Scientist: The target is a nuclear transport factor 2 family protein from a Chloroflexota bacterium.

Target sequence: MTATTALLEAADQFAQDLISNNIAGLMPVFTPVGIGQAMALQAQPDSAEGSESFEIEDQGDNLLHITFRGPESAGGDGTIFTQWVEVEGLWKVDAIGRVE

Starting nanobody, numbered sequentially like the target: QVQLQESGGGLVQAGGSLRLSCAASGSTSNIYLTGWYRQAPGKQRELVAAINSDGFTLYANSVKGRFTISRDNAANTVYLQMNSLKPEDTAVYYCNVQVAVSDIESPEYWGQGTQVTVSS

Computed backbone of the complex, before any changes:
Amino acid sequence: MTATTALLEAADQFAQDLISNNIAGLMPVFTPVGIGQAMALQAQPDSAEGSESFEIEDQGDNLLHITFRGPESAGGDGTIFTQWVEVEGLWKVDAIGRVE
Amino acid sequence: QVQLQESGGGLVQAGGSLRLSCAASGSTSNIYLTGWYRQAPGKQRELVAAINSDGFTLYANSVKGRFTISRDNAANTVYLQMNSLKPEDTAVYYCNVQVAVSDIESPEYWGQGTQVTVSS
């Protein structure tokens, strides 16, 4: 299934919030499973915060890869996966992790 | 199904400390995320800190290094230790919990709030 415009807009905002470390905007986006994975991921030293740009790649079935591009001083580039579900008309992240 | 009672707010001079408590009662076994939010007059409510069932924590940038969230599972209570308080920390502080009903559905419950006032 190809991602809808609404899903892509939600993922775009999510990636911007990761870059800016907008925790208030990030918290409501996760399901119970997703927030556990996100908090574990954020405990690692490499984060999207401070990246210069990002690209979203639709993997089908509401799985999106987000590649962050940053200055070499901020750790360079990195890719995460995000699995999305729609809950009561709102798109939420149900799984998140690194793509290695 | 979950009732939250905040306590520990009050008036304190800048540089001082307060410890907030959020005691949960009712159907508490499936609480997977507890957070402290605050709302100052004329501002939107904002997240201050959160702790999940695995003990991972998150903090707003404005409070990192000054506030610590912790949990006492035996007491069903979550604490917010607030050190080095500033006048801009003045707000009503709310406790929030999210309860896992399913892998994707998580109703939330709010406390009534406790006032924190930091004088200069």
């Amino acid at each position: 299934m190809t991602a809808t415009t609404a899903l892509l807009e939600a993922a775009d905002q999510f990636a911007q919030d990761l870059i800016s470390n907008n925790i208030a905007g990030l918290m409501p986006v996760f399901t119970p499973v997703g927030i556990g994975q996100a908090m574990a991921l954020q405990a690692q030293p490499d984060s999207a915060e401070g990246s210069e740009s990002f690209e979203i790649e639709d993997q089908g079935d509401n799985l999106l890869h987000i590649t962050f591009r940053g200055p070499e001083s901020a750790g360079g580039d990195g890719t995460i996966f995000t699995q999305w579900v729609e809950v009561e008309g709102l798109w939420k992240v149900d799984a998140i992790g690194r793509v290695e | 199904q979950v009732q939250l009672q905040e306590s520990g707010g009050g008036l304190v001079q800048a540089g001082g400390s307060l410890r907030l408590s959020c005691a949960a009662s009712g159907s508490t076994s499936n609480i997977y995320l507890t957070g402290w939010y605050r709302q100052a007059p004329g501002k939107q409510r904002e997240l201050v800190a959160a702790i999940n069932s695995d003990g991972f924590t998150l903090y707003a940038n404005s409070v990192k290094g000054r506030f610590t969230i912790s949990r006492d599972n035996a007491a069903n209570t979550v604490y917010l230790q607030m050190n080095s308080l500033k006048p801009e920390d003045t707000a009503v502080y709310y406790c929030n919990v999210q309860v896992a009903v399913s892998d994707i559905e998580s109703p939330e419950y709010w406390g009534q709030g406790t006032q924190v006032t930091v004088s200069s």

All structures and binding effects here are computed, with nothing measured experimentally.

What does Y32W do in the binder's CDR1?

Colleague: It is computed to be unfavorable. Y32 rests against the target's P32 and I35, whereas with tryptophan the nanobody has no reliable placement. The larger double ring may be too bulky for that spot.

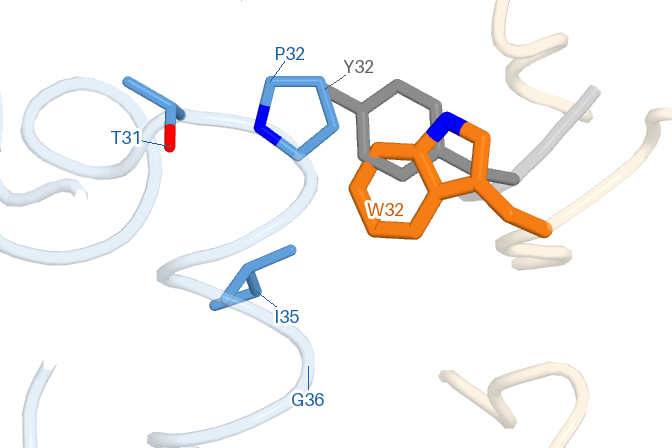
Binder substitution Y32W near target T31, P32, I35 and G36, with the old side chain gray, the new one orange and target residues blue. The close-ups each come from a single predicted structure, whose polar contacts are dashed; the text counts only contacts that most of the models share.

Scientist: What about L58M+D103Y+E105Y, spanning CDR2 and CDR3?

Colleague: This variant is a poorer predicted binder. In the parent sequence, L58 lies against target M39, D103 grazes the target around P32, and E105 sits near the similarly charged target E88. The variant's position is uncertain, so no single substitution can be blamed.

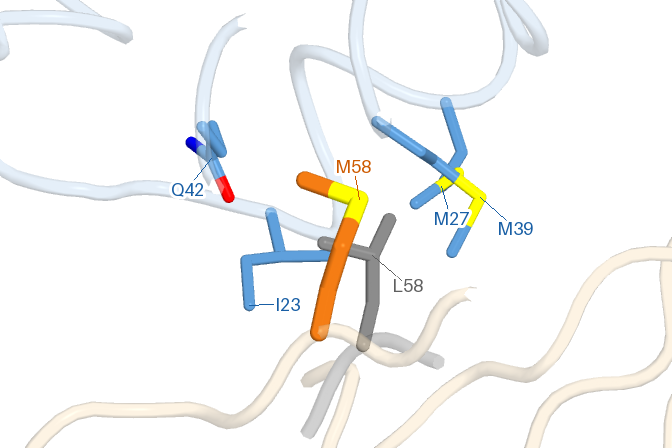
L58M with target I23, M27, M39 and Q42.

Scientist: And F56Q+Y59M in CDR2?

Colleague: That is computed to be favorable and becomes the parent sequence. F56 covers target M39, A40 and A43, while glutamine instead hydrogen-bonds to the backbone of target G36. Position 59 loses its faint contact with target I23. Binder L33 gains target I35, and binder N61 loses its hydrogen bond to target N21. The new backbone bond may help, though neither substitution is isolated.

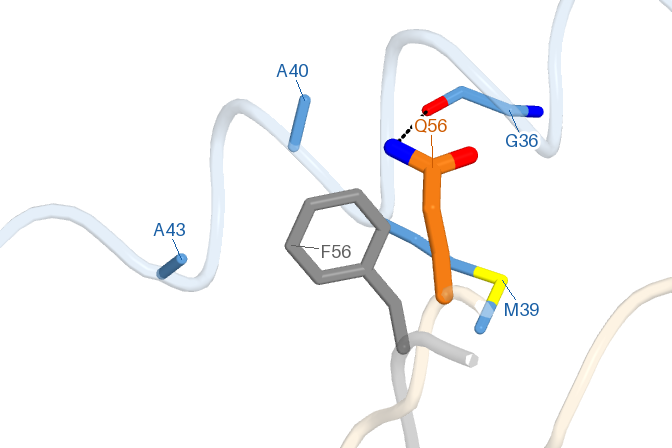
F56Q with target G36, M39, A40 and A43.

Scientist: How does L58H+E105R fare?

Colleague: It gives a poorer predicted binder. L58 now leans on target Q42. Arginine at 105 could in principle pair with target E88, but no dependable arrangement emerges to show that. Replacing leucine with polar histidine may cost more than any charge benefit.

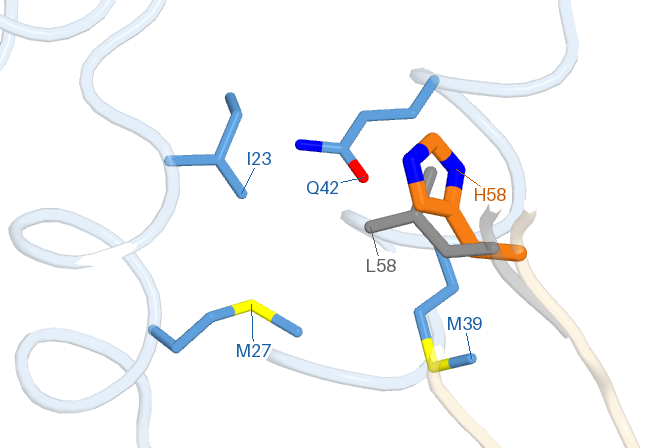
L58H with target I23, M27, M39 and Q42.

Scientist: What happens with Q98A+E105Y in CDR3?

Colleague: The pair is computed to be unfavorable, and the binding geometry becomes uncertain. Alanine shortens a side chain that brushes target M27 and P28, while tyrosine removes the negative charge near target E88. Removing that charge is apparently not enough in this combination.

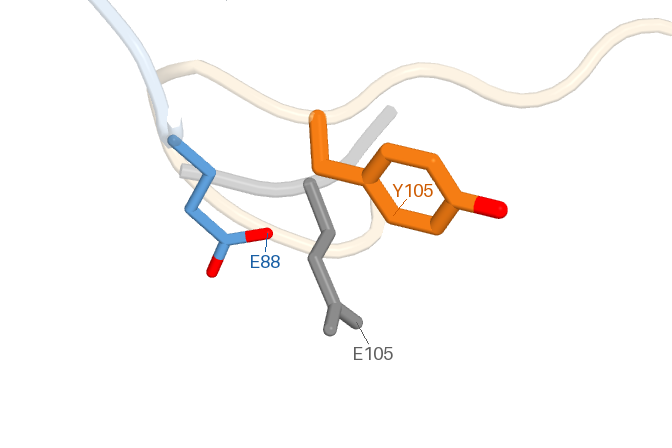
E105Y with target E88.

Scientist: And N52V+T57G in CDR2?

Colleague: A poorer predicted binder results, without a well-defined complex. In the parent sequence, N52 presses on target M39 and T57 just reaches it. Valine removes a polar group and glycine may loosen the backbone, so either could be responsible.

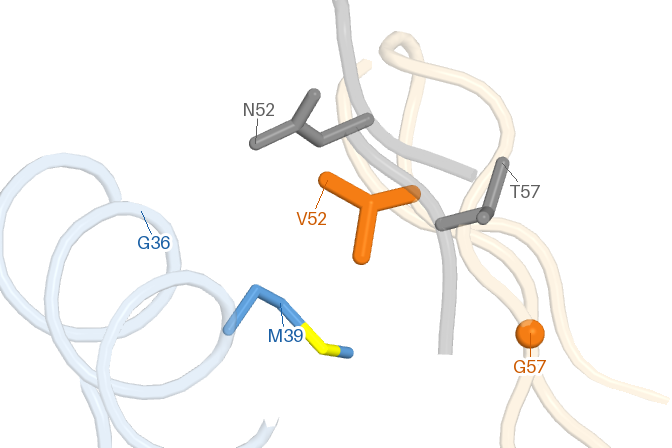
N52V+T57G with target G36 and M39.

Scientist: What does I51M do, also in CDR2?

Colleague: It is computed to be neutral, so the parent sequence stays. Isoleucine only skims target M39 and methionine makes no consistent contact, suggesting that this position contributes little directly.

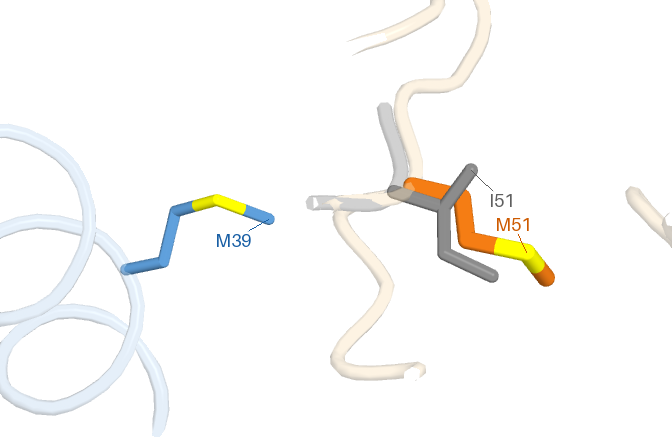
I51M with target M39.

Scientist: How about T57D?

Colleague: Predicted binding is essentially unchanged, and it is not kept. Threonine and aspartate both sit at the fringe of target M39, where a charge seems to be tolerated.

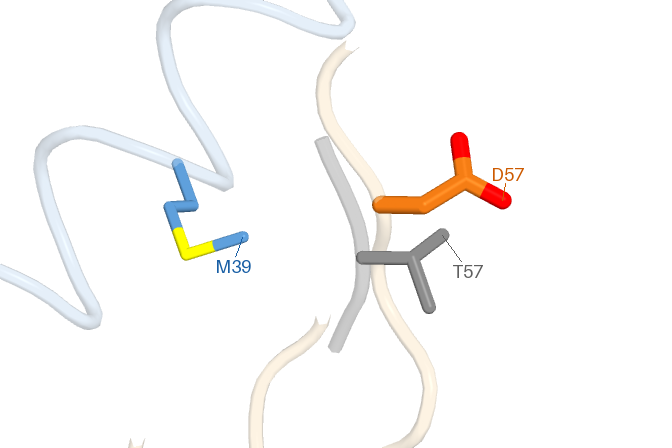
T57D with target M39.

Scientist: And Y32I+T57M?

Colleague: This is a comparable predicted binder, so the parent sequence stands. Isoleucine keeps tyrosine's contacts with target P32 and I35, and methionine remains marginal to target M39, although binder L33 loses target I35. An aromatic ring at 32 appears dispensable in this setting.

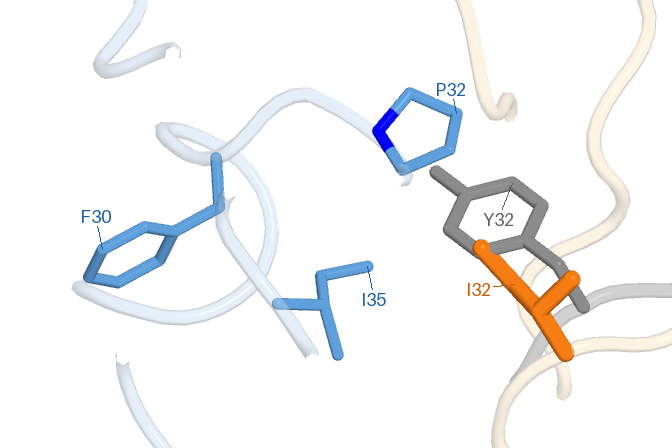
Y32I with target F30, P32 and I35.

Scientist: What comes of L33P+L58F+E105K, which changes all three CDRs?

Colleague: It is computed to be strongly unfavorable, with no trustworthy placement. In the parent sequence, L33 fits against target M27, I35 and M39, L58 meets target Q42, and E105 lies near target E88. Proline could both remove hydrophobic packing and distort the backbone, but the other substitutions may contribute.

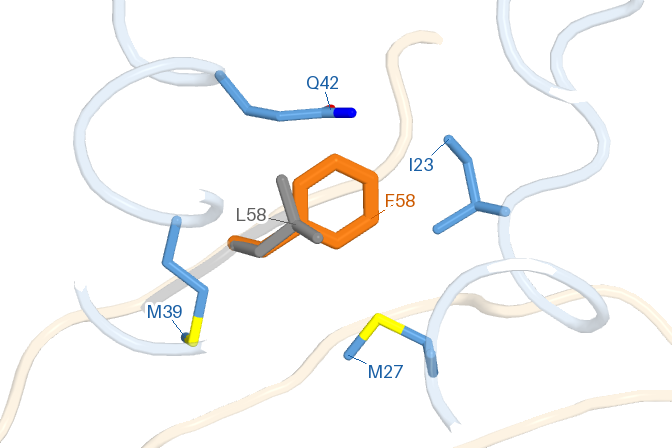
L58F with target I23, M27, M39 and Q42, the variant overlaid on the earlier design's pose.

Scientist: What about Y32F+N52T?

Colleague: This better predicted binder becomes the parent sequence. Phenylalanine keeps the contacts with target P32 and I35, and threonine keeps target M39. In CDR3, A100 now settles against target P32 and D103 against target V33. Dropping a hydroxyl at 32 and adding a methyl at 52 may suit these nonpolar surfaces, but their shares cannot be separated.

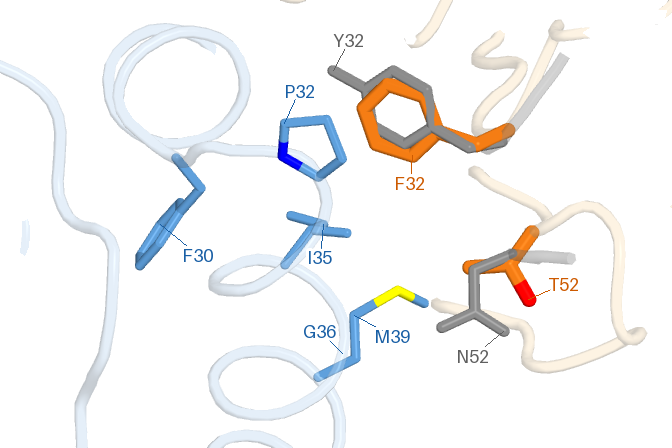
Y32F+N52T with target F30, P32, I35, G36 and M39.

Scientist: What is the effect of L33G in CDR1?

Colleague: The variant is a much poorer predicted binder. Leucine nestles against target M27 and I35, while glycine has no side chain to offer, and the complex becomes ill-defined. As a lone substitution, this points to L33 as a hydrophobic anchor, though extra backbone flexibility may also matter.

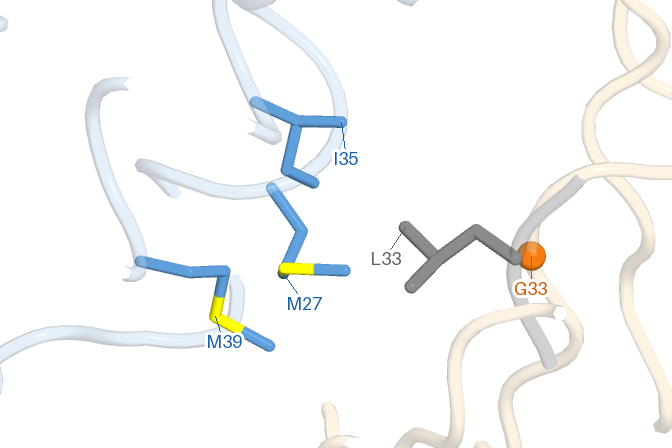
L33G with target M27, I35 and M39.

Scientist: And Q56I+E105P+E108I, across CDR2 and CDR3?

Colleague: Together they are computed to be favorable and are carried forward. Q56 has only light contacts by now, whereas isoleucine sits firmly on target G36 and M39. E105 touches target V87 but lies near the like charge of E88; proline drops that charge and meets target E88 and L90. I108 turns a glancing contact with target P28 into close packing.

Binder L58 also gains target M39, while A100, D103 and I104 lose their packing on target P32, V33 and T31, respectively. Trading polar side chains for nonpolar contacts plausibly explains the overall gain.

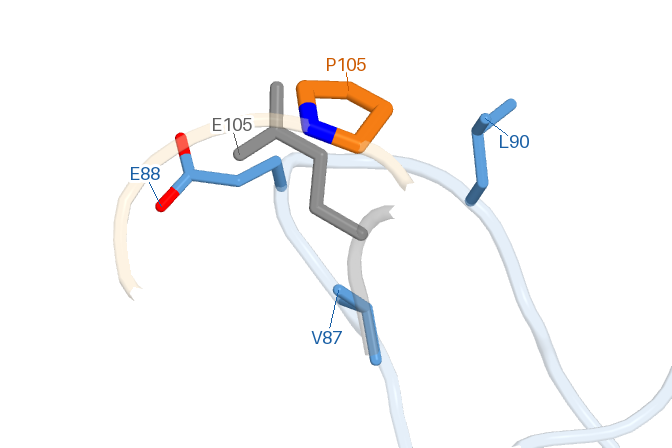
E105P with target V87, E88 and L90, the old binder overlaid on the new pose.

Scientist: What does I104S do in CDR3?

Colleague: It yields a better predicted binder and joins the parent sequence. Isoleucine only grazes target E88, and serine is similarly peripheral to V87 and E88. However, neighboring binder P105 gains packing on target V87, so the smaller residue may let the loop seat more closely.

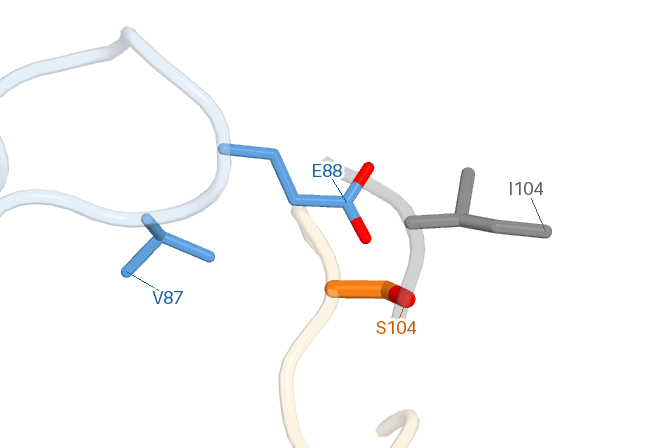
I104S with target V87 and E88.

Scientist: How does F32I+D103T turn out?

Colleague: It is computed to be markedly unfavorable, with no reliable placement. In the parent sequence, F32 contacts target P32 and I35, while D103 just brushes target V87 and E88. Isoleucine at 32 is tolerated in the earlier variant, so D103T or the changed surroundings may matter; the contacts don't settle it.

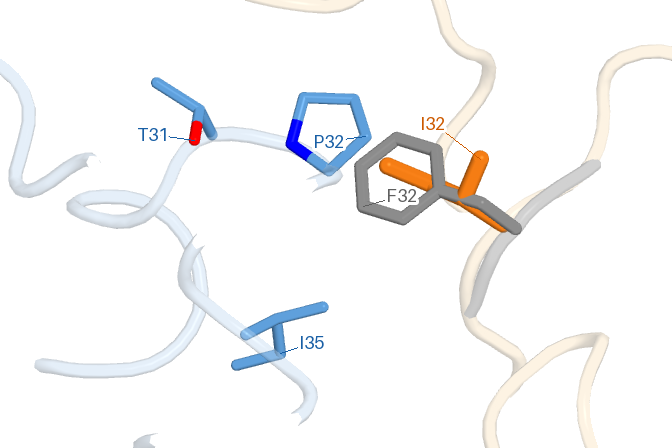
F32I with target T31, P32 and I35, the variant overlaid on the earlier design's pose.

Scientist: What about S104W?

Colleague: That makes a poorer predicted binder. Tryptophan packs against target V87 and E88, which serine hardly reaches, but binder L33 loses target M39. Bulk here may shift the nanobody at the expense of a more useful contact, consistent with serine outperforming isoleucine.

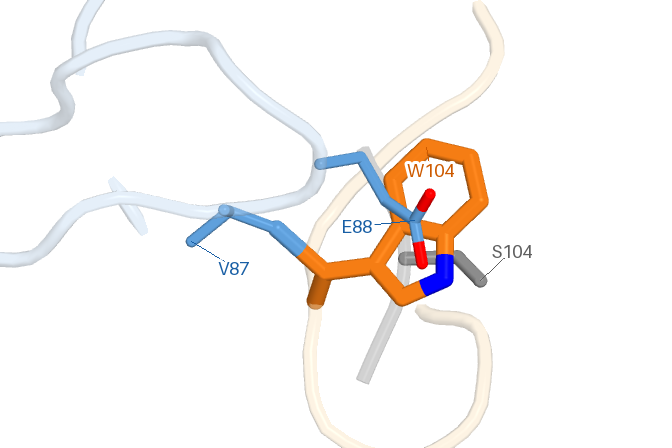
S104W with target V87 and E88.

Scientist: And S106A in CDR3?

Colleague: It is computed to make little difference and is not kept. Serine has only a faint contact with target P32, and alanine has no lasting one, so the hydroxyl seems unimportant.

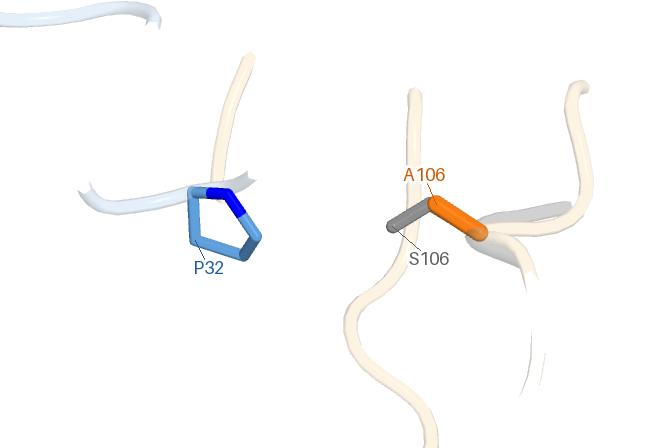
S106A with target P32.

Scientist: Which design comes out best overall?

Colleague: The one carrying Y32F+N52T+F56I+Y59M+I104S+E105P+E108I. It is a far better predicted binder than the start, with moderate confidence in its modelled interface.

Final sequence: QVQLQESGGGLVQAGGSLRLSCAASGSTSNIFLTGWYRQAPGKQRELVAAITSDGITLMANSVKGRFTISRDNAANTVYLQMNSLKPEDTAVYYCNVQVAVSDSPSPIYWGQGTQVTVSS

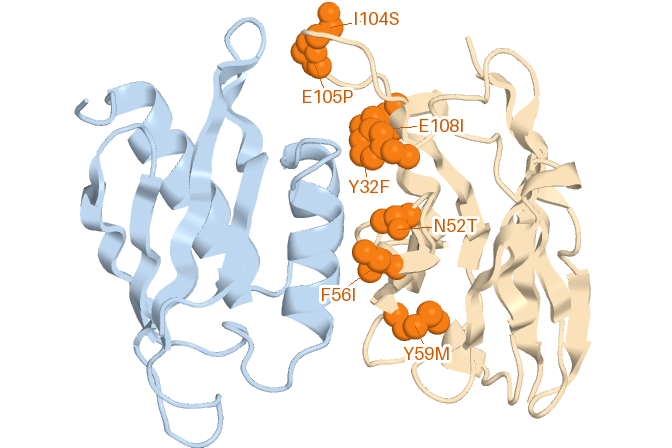
The whole final complex, with the target pale blue, the binder pale orange and side chains that differ from the start as orange spheres.

Scientist: What does this target want from a binder?

Colleague: The predictions favor mostly nonpolar coverage of its helical surface and nearby loops. Binder L33 is central, against target M27, I35 and M39, with F32 alongside on target P32 and I35. In CDR2, compact T52 and aliphatic I56 and L58 surround target M39. Framework Y37 meets target A24, and L47 covers target I23, A24 and M27, though neither is varied here.

In CDR3, the predictions favor uncharged P105 against target V87, E88 and L90, a small residue at 104, and hydrophobic I108 on target P28. Binder Q98 adds a hydrogen bond to the backbone of target M27. Apart from L33 and S104, the support comes from combined substitutions or modelled contacts.

The predictions argue against tryptophan at binder position 32 or 104 and against removing the L33 side chain. Every variant replacing L58 or putting tyrosine or a positive charge at 105 is also a poorer predicted binder, although each carries other substitutions too.